# Mutations in a minibinder designed against an elongation factor-like protein

The target was a translation elongation factor-like protein from an Elusimicrobiota bacterium, possibly a single domain of it: MTAEQQIVGALFLGKVINYFSHLAVAILVLEAPLAVGDTVRIKGHTTDLTQRIDSLQVAHQSVQSASAGEGVGIHVADRVRTGDAVYKV

The starting design was a helical minibinder of 72 residues: SSAALRLMALKTAMYEFLKHKVGIDEERIKRVFEKYGIKSIEDVIKAAKELIGPEDMKEFQKIVEEAEEQQQ

Here is the predicted structure of the unmutated complex.
């Protein structure tokens, strides 16, 4: 079990693999489930952003939830960087 | 693989662009994604060309470039 998986009140969801600045969208491949209404924390060297997920995109549609193994897009309130860790809090 | 992750990220970004920046109806976007099957970046470009004109394609190209840059 990694230290990331033992953070109290937080579940590791994955790392940001792309950030599209013109869209304010971050992409990650989920390692655990995520749903609209969940709160996430995105944390990296220069990033510490906590926000509610109001929409969740899988490839060609908006969805209410996504499972481990799926690639998802989320709107972020501020800039994030590739490699930033994303947690469900 | 890096290529597969890049394609997945680009498909998600394409959807966001078409729906929220251009304002294409979600059902039209879904039909075009299904029509082309989107298995390569070439398919992404073909699908985008069906839905948007030259000016919006210029904006979409910036998104494609962001996807490529982040795969260094």
């Amino acid at each position: 079990m990694t230290a990331e998986q033992q953070i109290v009140g937080a579940l590791f969801l994955g790392k940001v693999i792309n950030y599209f600045s013109h869209l304010a969208v971050a992409i990650l491949v989920l390692e655990a489930p995520l749903a609209v209404g969940d709160t996430v924390r995105i944390k990296g060297h220069t990033t510490d952003l906590t926000q509610r997920i109001d929409s969740l995109q899988v490839a060609h549609q908006s969805v209410q939830s996504a499972s481990a193994g799926e690639g998802v897009g989320i709107h972020v309130a501020d800039r994030v960087r590739t490699g930033d860790a994303v947690y469900k809090v | 693989s890096s290529a597969a992750l890049r394609l997945m990220a680009l498909k998600t970004a394409m959807y966001e662009f078409l729906k929220h920046k251009v304002g294409i109806d979600e059902e039209r976007i879904k039909r075009v994604f299904e029509k082309y099957g989107i298995k390569s970046i070439e398919d992404v470009i073909k699908a985008a060309k069906e839905l948007i004109g030259p000016e919006d394609m210029k904006e979409f190209q910036k998104i494609v470039e962001e996807a490529e840059e982040q795969q260094q």

The site lay across several target strands and their adjoining loops. The strands presented nonpolar side chains, including Phe20, Val25 and Ile27, alongside the polar Asn18, Gln57 and His75. One loop contributed Ser21, His22 and Leu23, and another His60, Gln61 and Ser62. Binder helix 1 ran across this surface, with helix 2 beside the His60 loop and helix 4 beside the Ser21 loop.

All structures and binding outcomes here were predicted by computer, and none was measured. Every mutation was made in the binder, and each design was compared with the reference, meaning the best design up to that point.

## 1. Lys62Leu

Following Lys62Leu, the complex showed essentially unchanged predicted binding. Lys62, in helix 4, rested against target His22, and leucine kept that contact. The positive charge therefore appeared dispensable, with an aliphatic side chain serving about as well. The starting design remained the reference.

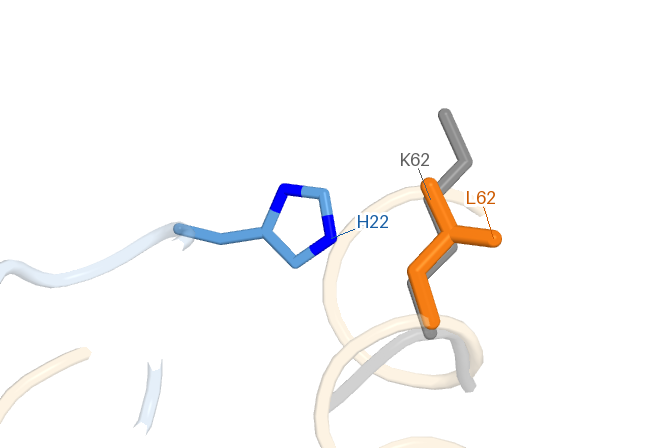
Lys62Leu beside target His22, with the old side chain in gray, the new one in orange and target residues in blue. These views use one predicted model apiece and draw its polar contacts as dashes; the text goes by what most predictions agree on, which may be fewer bonds.

## 2. Met8Lys

Met8Lys probably impaired binding, according to the model. Met8, in helix 1, lay against target Ile27 and Gly71, whereas lysine reached only Gly71. The two side chains are both long and flexible, but the charged tip of lysine was presumably a poor match for this nonpolar patch. Methionine was retained.

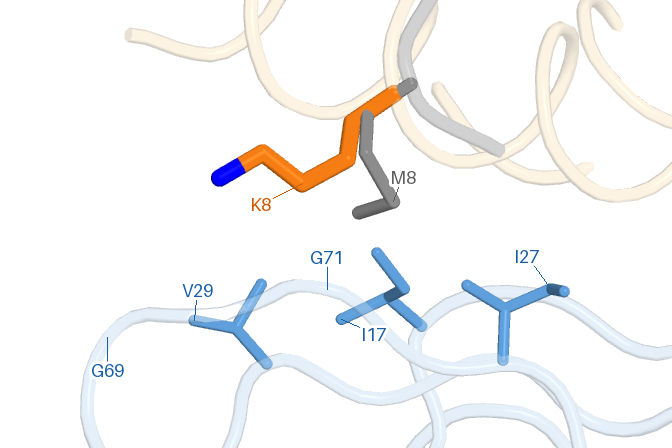
Met8Lys with target Ile17, Ile27, Val29, Gly69 and Gly71.

## 3. Phe17Ile

Predicted binding to the target under Phe17Ile was greatly impaired. The phenylalanine in helix 1 leaned on target Leu23, which the shorter isoleucine only grazed. Binder Lys21 also lost Leu23, and binder Glu66 lost target Phe20. New contacts from binder Glu16 to target Leu23 and from binder Gln70 to target Thr82 did not compensate. Hydrophobicity alone seemed insufficient here without the reach or flat shape of the ring, and the mutation was rejected.

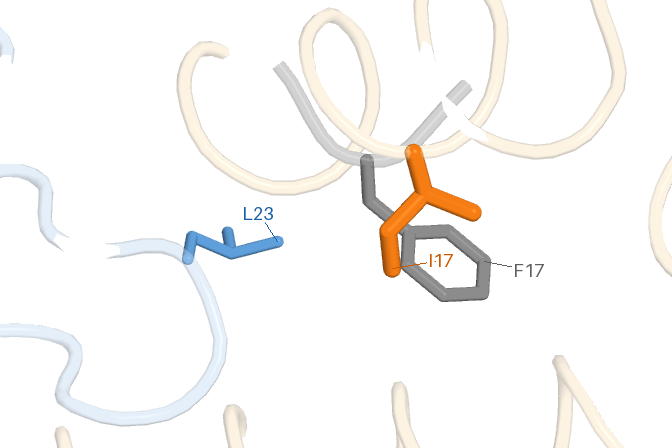
Phe17Ile next to target Leu23.

## 4. Glu16Tyr

Glu16Tyr ranked as a winner for predicted binding. Glu16, in helix 1, contacted target Val25, Gln57 and His75 and hydrogen-bonded to the latter two. Tyrosine gave up those bonds, stayed against Val25 and Gln57, and extended to target Leu23. Covering the leucine and valine with an aromatic ring was plausibly worth more than the polar contacts, which came with the cost of desolvating a carboxylate. This design became the reference.

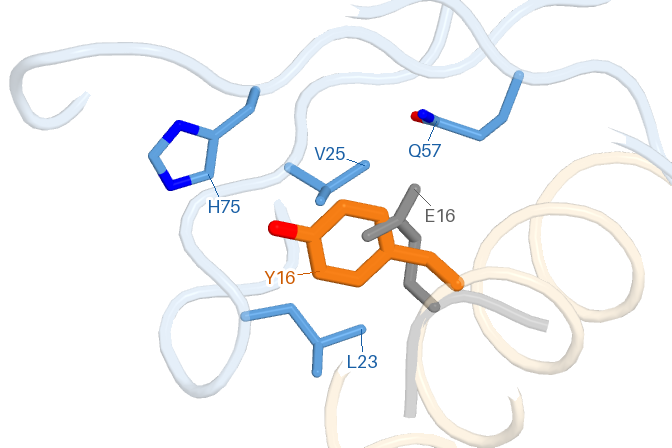
Glu16Tyr among target Leu23, Val25, Gln57 and His75.

## 5. Ala13Pro and Tyr15Lys

Following Ala13Pro and Tyr15Lys together, the complex showed severely impaired predicted binding. In the reference, Ala13 sat against target Phe20, while Tyr15 spanned target Gln57, Ala59, His60 and Gln61 and hydrogen-bonded to the Ser62 backbone. The mutant could not be placed reliably on the target, so its contacts were unknown. Proline lacks the amide hydrogen a helix needs and may have distorted helix 1, but the two effects were not separated. Neither mutation was kept.

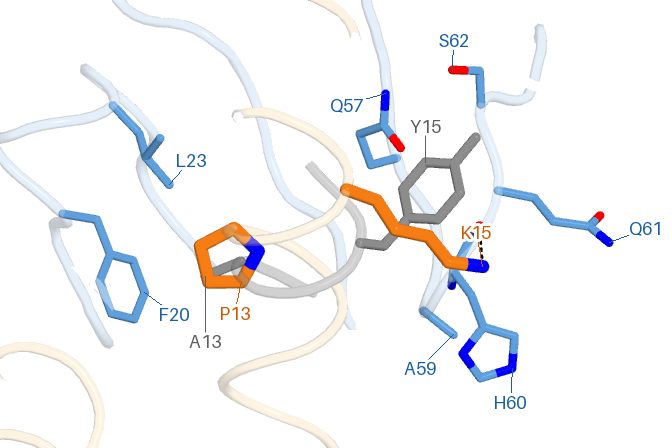
Ala13Pro and Tyr15Lys with target Phe20, Leu23, Gln57 and the stretch from Ala59 to Ser62.

## 6. Leu10Ile and Ala13His

Leu10Ile with Ala13His probably weakened binding a great deal, as modelled. The binder adopted a different pose. Position 10 exchanged a marginal contact with target Phe20 for an equally faint one with target Leu23. His13 left Phe20, where alanine had fitted, and instead touched Leu23 and hydrogen-bonded to its backbone. Histidine may have been too bulky for the original arrangement, although a contribution from Leu10Ile could not be excluded. Both were discarded.

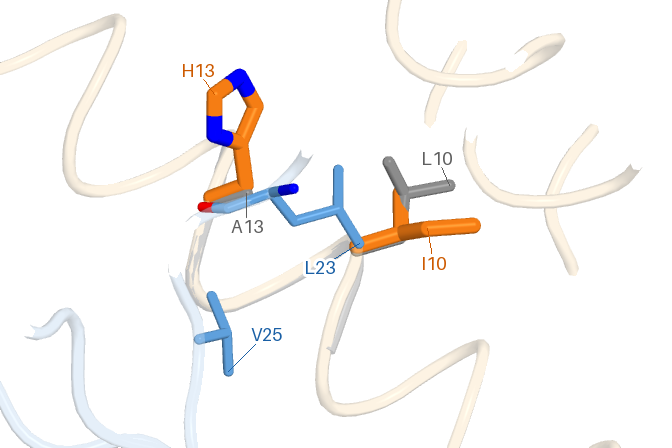
Leu10Ile and Ala13His near target Leu23 and Val25, with the old binder superposed on the new pose.

## 7. Thr12Met

Binding to the target under Thr12Met was computed to be impaired. Thr12, in helix 1, touched target Ile27 and Gln57. Methionine kept both and added target Gly71, Val72 and a backbone hydrogen bond with Gln57. Meanwhile, binder Met8 lost target Ile27, and binder Gln70 lost its packing with target Tyr19. The contacts did not clearly explain the decline, though a long, flexible side chain may have been costly to fit here. The reference was unchanged.

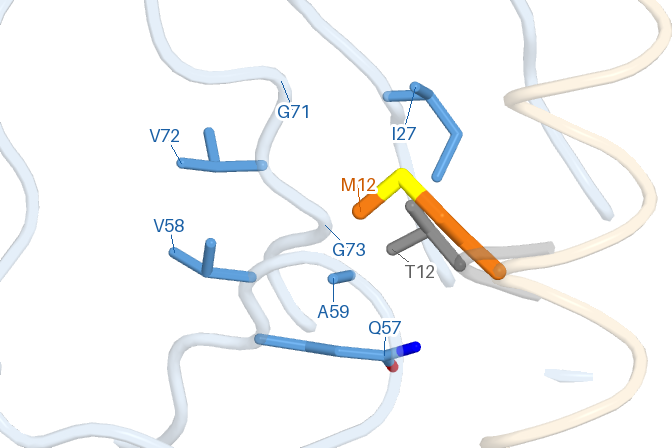
Thr12Met with target Ile27, Gln57 to Ala59, and Gly71 to Gly73.

## 8. Glu66Leu

Glu66Leu came out as a loser for predicted binding. Glu66, in helix 4, lay against target Phe20 and Ser21 and formed hydrogen bonds with His22 and with both the backbone and side chain of Ser21. Leucine kept only Phe20. Binder Gln71 gained a hydrogen bond to target Asn18, but this apparently did not make up for leaving the polar loop without a partner. Glutamate was retained.

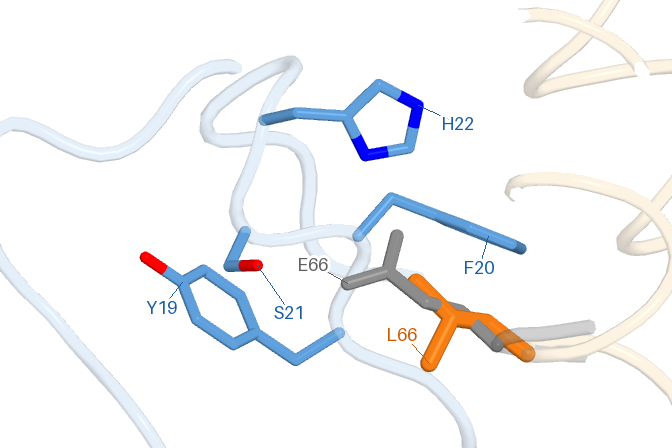
Glu66Leu alongside target Tyr19, Phe20, Ser21 and His22.

## 9. Lys62Glu

Following Lys62Glu, the complex showed impaired predicted binding. Glutamate replaced the packing against target His22 with a hydrogen bond, and binder Ile63 also came into contact with that histidine. These changes did not account for the outcome. Because leucine had been tolerated, loss of the positive charge was an unlikely cause; an added negative charge one helical turn from binder Glu66 may have been unfavorable. The mutation was dropped.

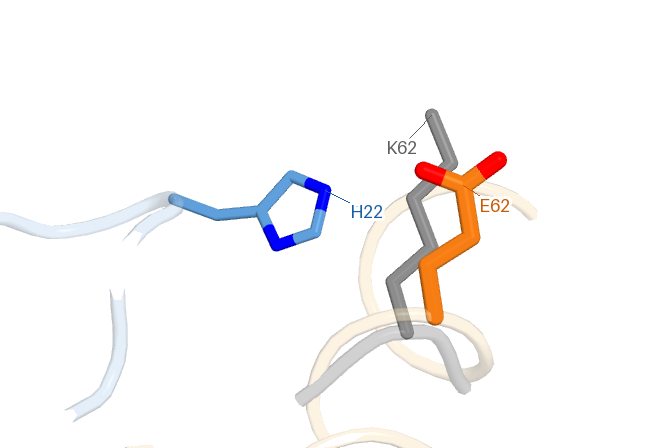
Lys62Glu next to target His22.

## 10. Glu66Ile

Glu66Ile probably impaired binding in the modelled complex. Like leucine, isoleucine stayed against target Phe20 but lost the hydrogen bonds to Ser21 and His22. A backbone hydrogen bond with target Asn18 appeared, and binder Glu59 and Ile63 engaged target His22. Both aliphatic replacements thus fell short despite new contacts elsewhere, suggesting that the polar bonds from position 66 mattered. Glu66 again stayed.

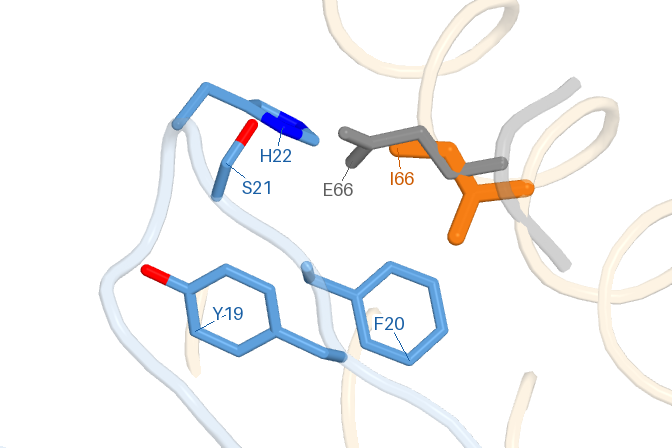
Glu66Ile with the target segment from Tyr19 to His22.

## 11. Lys11Ile and Phe17Ile

Predicted binding to the target under Lys11Ile and Phe17Ile was sharply reduced. In the reference, Lys11 only brushed target Ala59, and Phe17 rested on target Leu23. The model found no dependable arrangement for the mutant complex. Phe17Ile alone had been very damaging in design 3 and could have explained the result, leaving the effect of Lys11Ile unknown. Neither was carried forward.

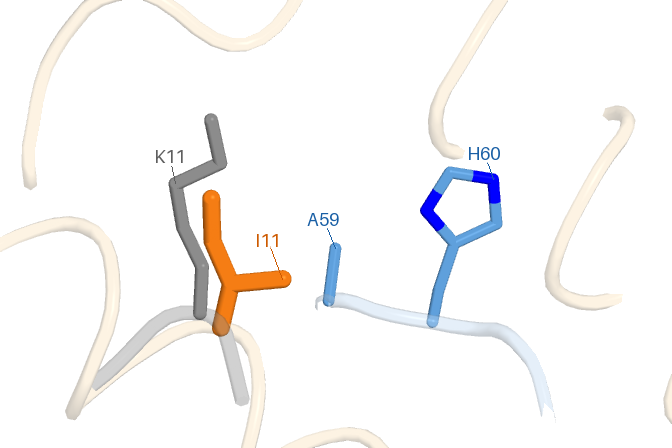
Lys11Ile near target Ala59 and His60.

## 12. Tyr15Ile

Tyr15Ile was judged neutral for predicted binding. Isoleucine touched only target His60, giving up the tyrosine's contacts with Gln57, Ala59 and Gln61 and its hydrogen bond to the Ser62 backbone. Extensive as they were, those interactions seemed to bring little net benefit. This also made the loss of tyrosine an unlikely explanation for design 5. The reference was not replaced.

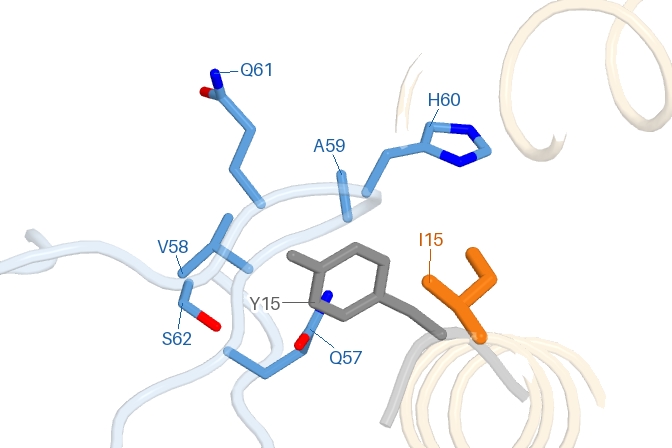
Tyr15Ile beside the target segment from Gln57 to Ser62.

## 13. Thr12Ile

Following Thr12Ile, the complex showed improved predicted binding. Isoleucine kept target Ile27 and Gln57 and added Val58, Ala59, Gly71 and Val72. Binder Met8 lost target Ile27, as it had with Thr12Met, so that loss did not distinguish the two outcomes. Shape was the likelier difference: isoleucine preserves the β-branch of threonine while adding nonpolar bulk, and may have filled the space more snugly than methionine. This design became the reference, carrying Ile12 and Tyr16.

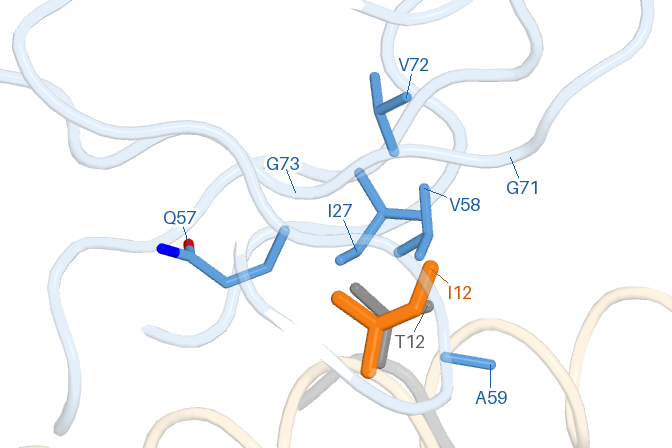
Thr12Ile among target Ile27, Gln57 to Ala59, and Gly71 to Gly73.

## 14. Lys30Arg

Lys30Arg probably made no difference to binding, by the model's estimate. Lys30, in helix 2, was only just within reach of target Gln61, and arginine made no persistent contact with the target. Exchanging one positive side chain for another at the rim apparently changed little, and lysine was kept.

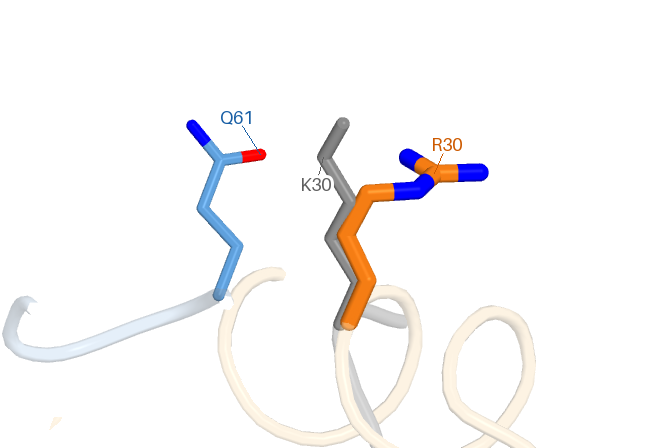
Lys30Arg near target Gln61.

## 15. Gln70Asn

Binding to the target under Gln70Asn was predicted to be preserved. Gln70, in the loop after helix 4, contacted target Asn18, Tyr19 and Thr82 and hydrogen-bonded to the Tyr19 backbone. Asparagine, one methylene shorter, kept only a faint contact with Asn18. The interactions of this possibly mobile tail therefore seemed to contribute little. The reference stood.

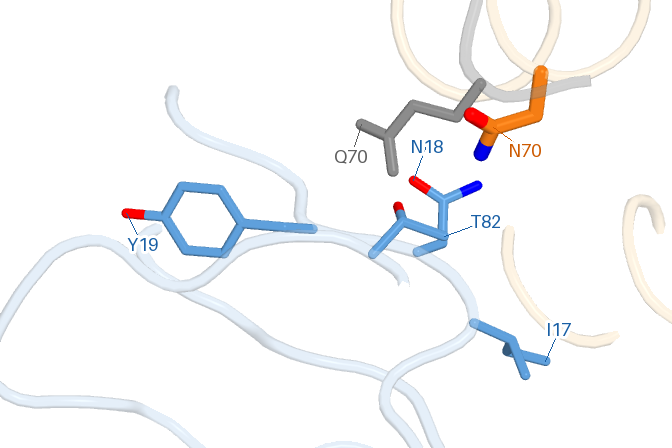
Gln70Asn with target Ile17, Asn18, Tyr19 and Thr82.

## 16. Lys11Glu and Tyr15Gly

Lys11Glu with Tyr15Gly ranked as a winner for predicted binding. Lys11 had touched target Ala59; glutamate kept this contact and also lay against and hydrogen-bonded to target His60. Tyr15 had rested on target His60 and Gln61, whereas glycine only skimmed Gln57 and His60. Binder Lys19 now met target Ser62, and binder Glu26 contacted target Gln61 and hydrogen-bonded to the Ser62 backbone.

Removing the ring may have let the target loop settle among these polar partners, but neither mutation was tested alone, so the gain belonged to the pair. Both were carried into the new reference.

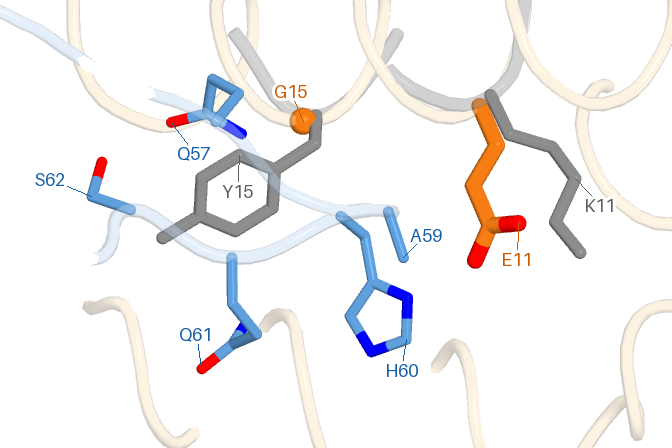
Lys11Glu and Tyr15Gly with target Gln57, Ala59, His60, Gln61 and Ser62.

## 17. Gln70Tyr

Following Gln70Tyr, the complex showed about the same predicted binding. Tyrosine kept target Asn18 and reached target Ile17, but lost the packing and backbone hydrogen bond that glutamine made with target Tyr19. As with asparagine, rearranging these peripheral contacts appeared to matter little. The mutation was not adopted.

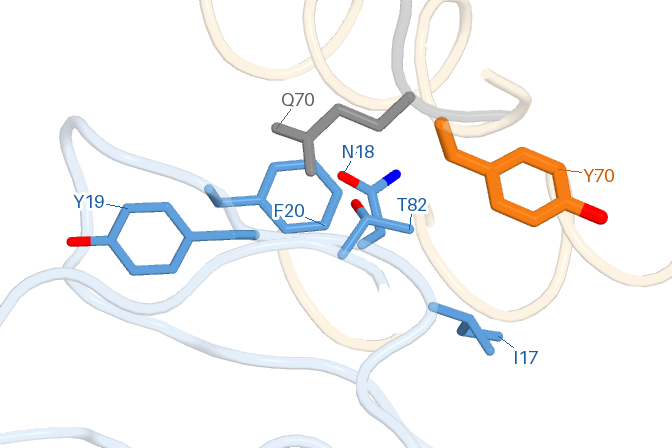
Gln70Tyr near target Ile17 to Phe20 and Thr82.

## 18. Ile29Phe

Ile29Phe probably impaired binding, as computed. Both side chains, in helix 2, lay against target His60, and binder Glu66 gained a hydrogen bond to target His22, so the contacts offered no explanation. The larger ring may have crowded the target loop or the binder's own helices. Isoleucine was retained.

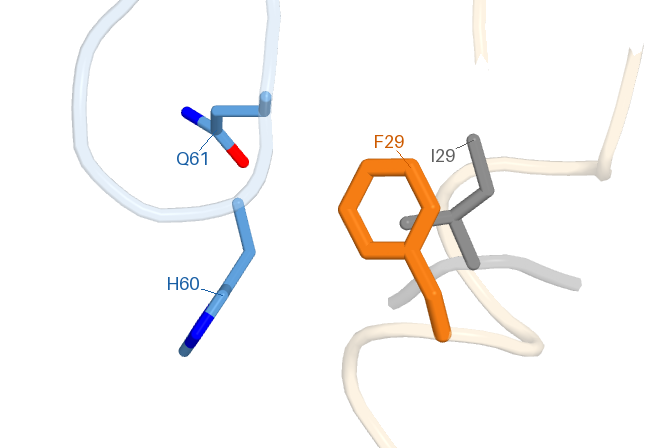
Ile29Phe beside target His60 and Gln61.

## 19. Gln70Lys

Predicted binding to the target under Gln70Lys was maintained. Lysine formed no lasting contact, abandoning target Asn18 and Tyr19 along with the backbone hydrogen bond. Together with the asparagine and tyrosine variants, this suggested that the interface did not depend on position 70. The reference was left as it was.

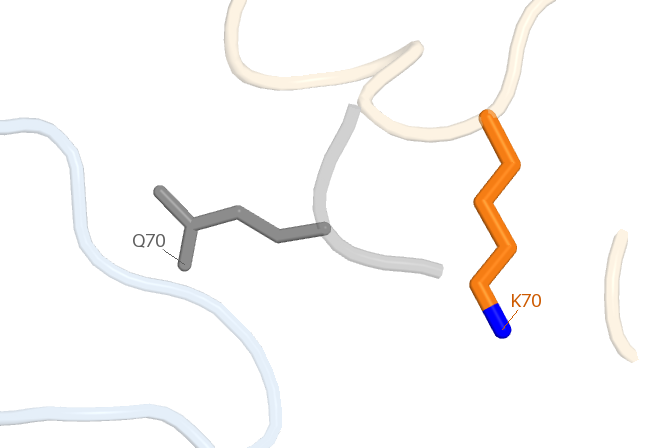
Gln70Lys, with the old binder superposed on the new pose and no target residue near enough to be drawn.

## The best design

Design 16 was the best overall, and its sequence was: SSAALRLMALEIAMGYFLKHKVGIDEERIKRVFEKYGIKSIEDVIKAAKELIGPEDMKEFQKIVEEAEEQQQ

It differed from the start by Lys11Glu, Thr12Ile, Tyr15Gly and Glu16Tyr, all in helix 1. Its predicted binding was far better than that of the starting design, and its interface was modelled with confidence.

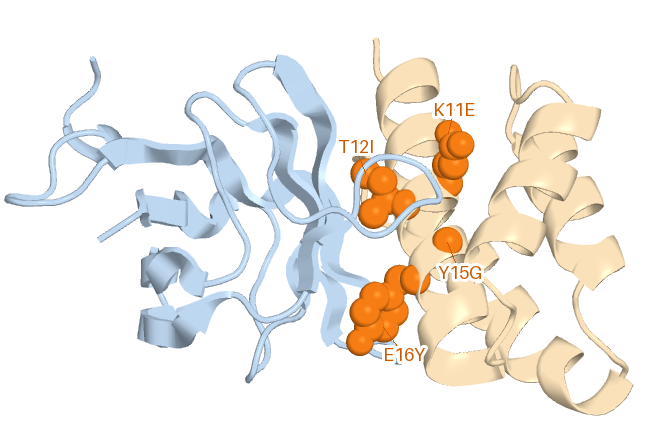
The whole final complex, with the target in pale blue, the binder in pale orange and side chains that differ from the start as orange spheres.

## What the predictions favored for this target

The predictions favored nonpolar side chains of the proper shape along helix 1. Binder Met8 suited the patch around target Gly71 better than lysine, and the branched Ile12 suited the space by target Ile27 and Val72 better than threonine or methionine. Aromatic rings were preferred at binder positions 16 and 17, with tyrosine over target Leu23 and Val25 and phenylalanine against Leu23. A small residue at position 13, facing target Phe20, looked safest, although proline and histidine were tried only alongside other mutations.

At the flanking loops, the predictions favored polar partners. Binder Glu66 hydrogen-bonded to target Ser21, and aliphatic replacements fared worse. Near target His60, Glu11 and Gly15 were favored as a pair, with binder Lys19 and Glu26 engaging target Ser62. Binder positions 30 and 70 tolerated the substitutions tried, and position 62 accepted leucine.

The changes to avoid were isoleucine at binder position 17, lysine at 8, methionine at 12, phenylalanine at 29, glutamate at 62, and leucine or isoleucine at 66. Additional contacts or hydrogen bonds did not reliably improve predicted binding; how well each side chain matched its part of the target appeared to matter more.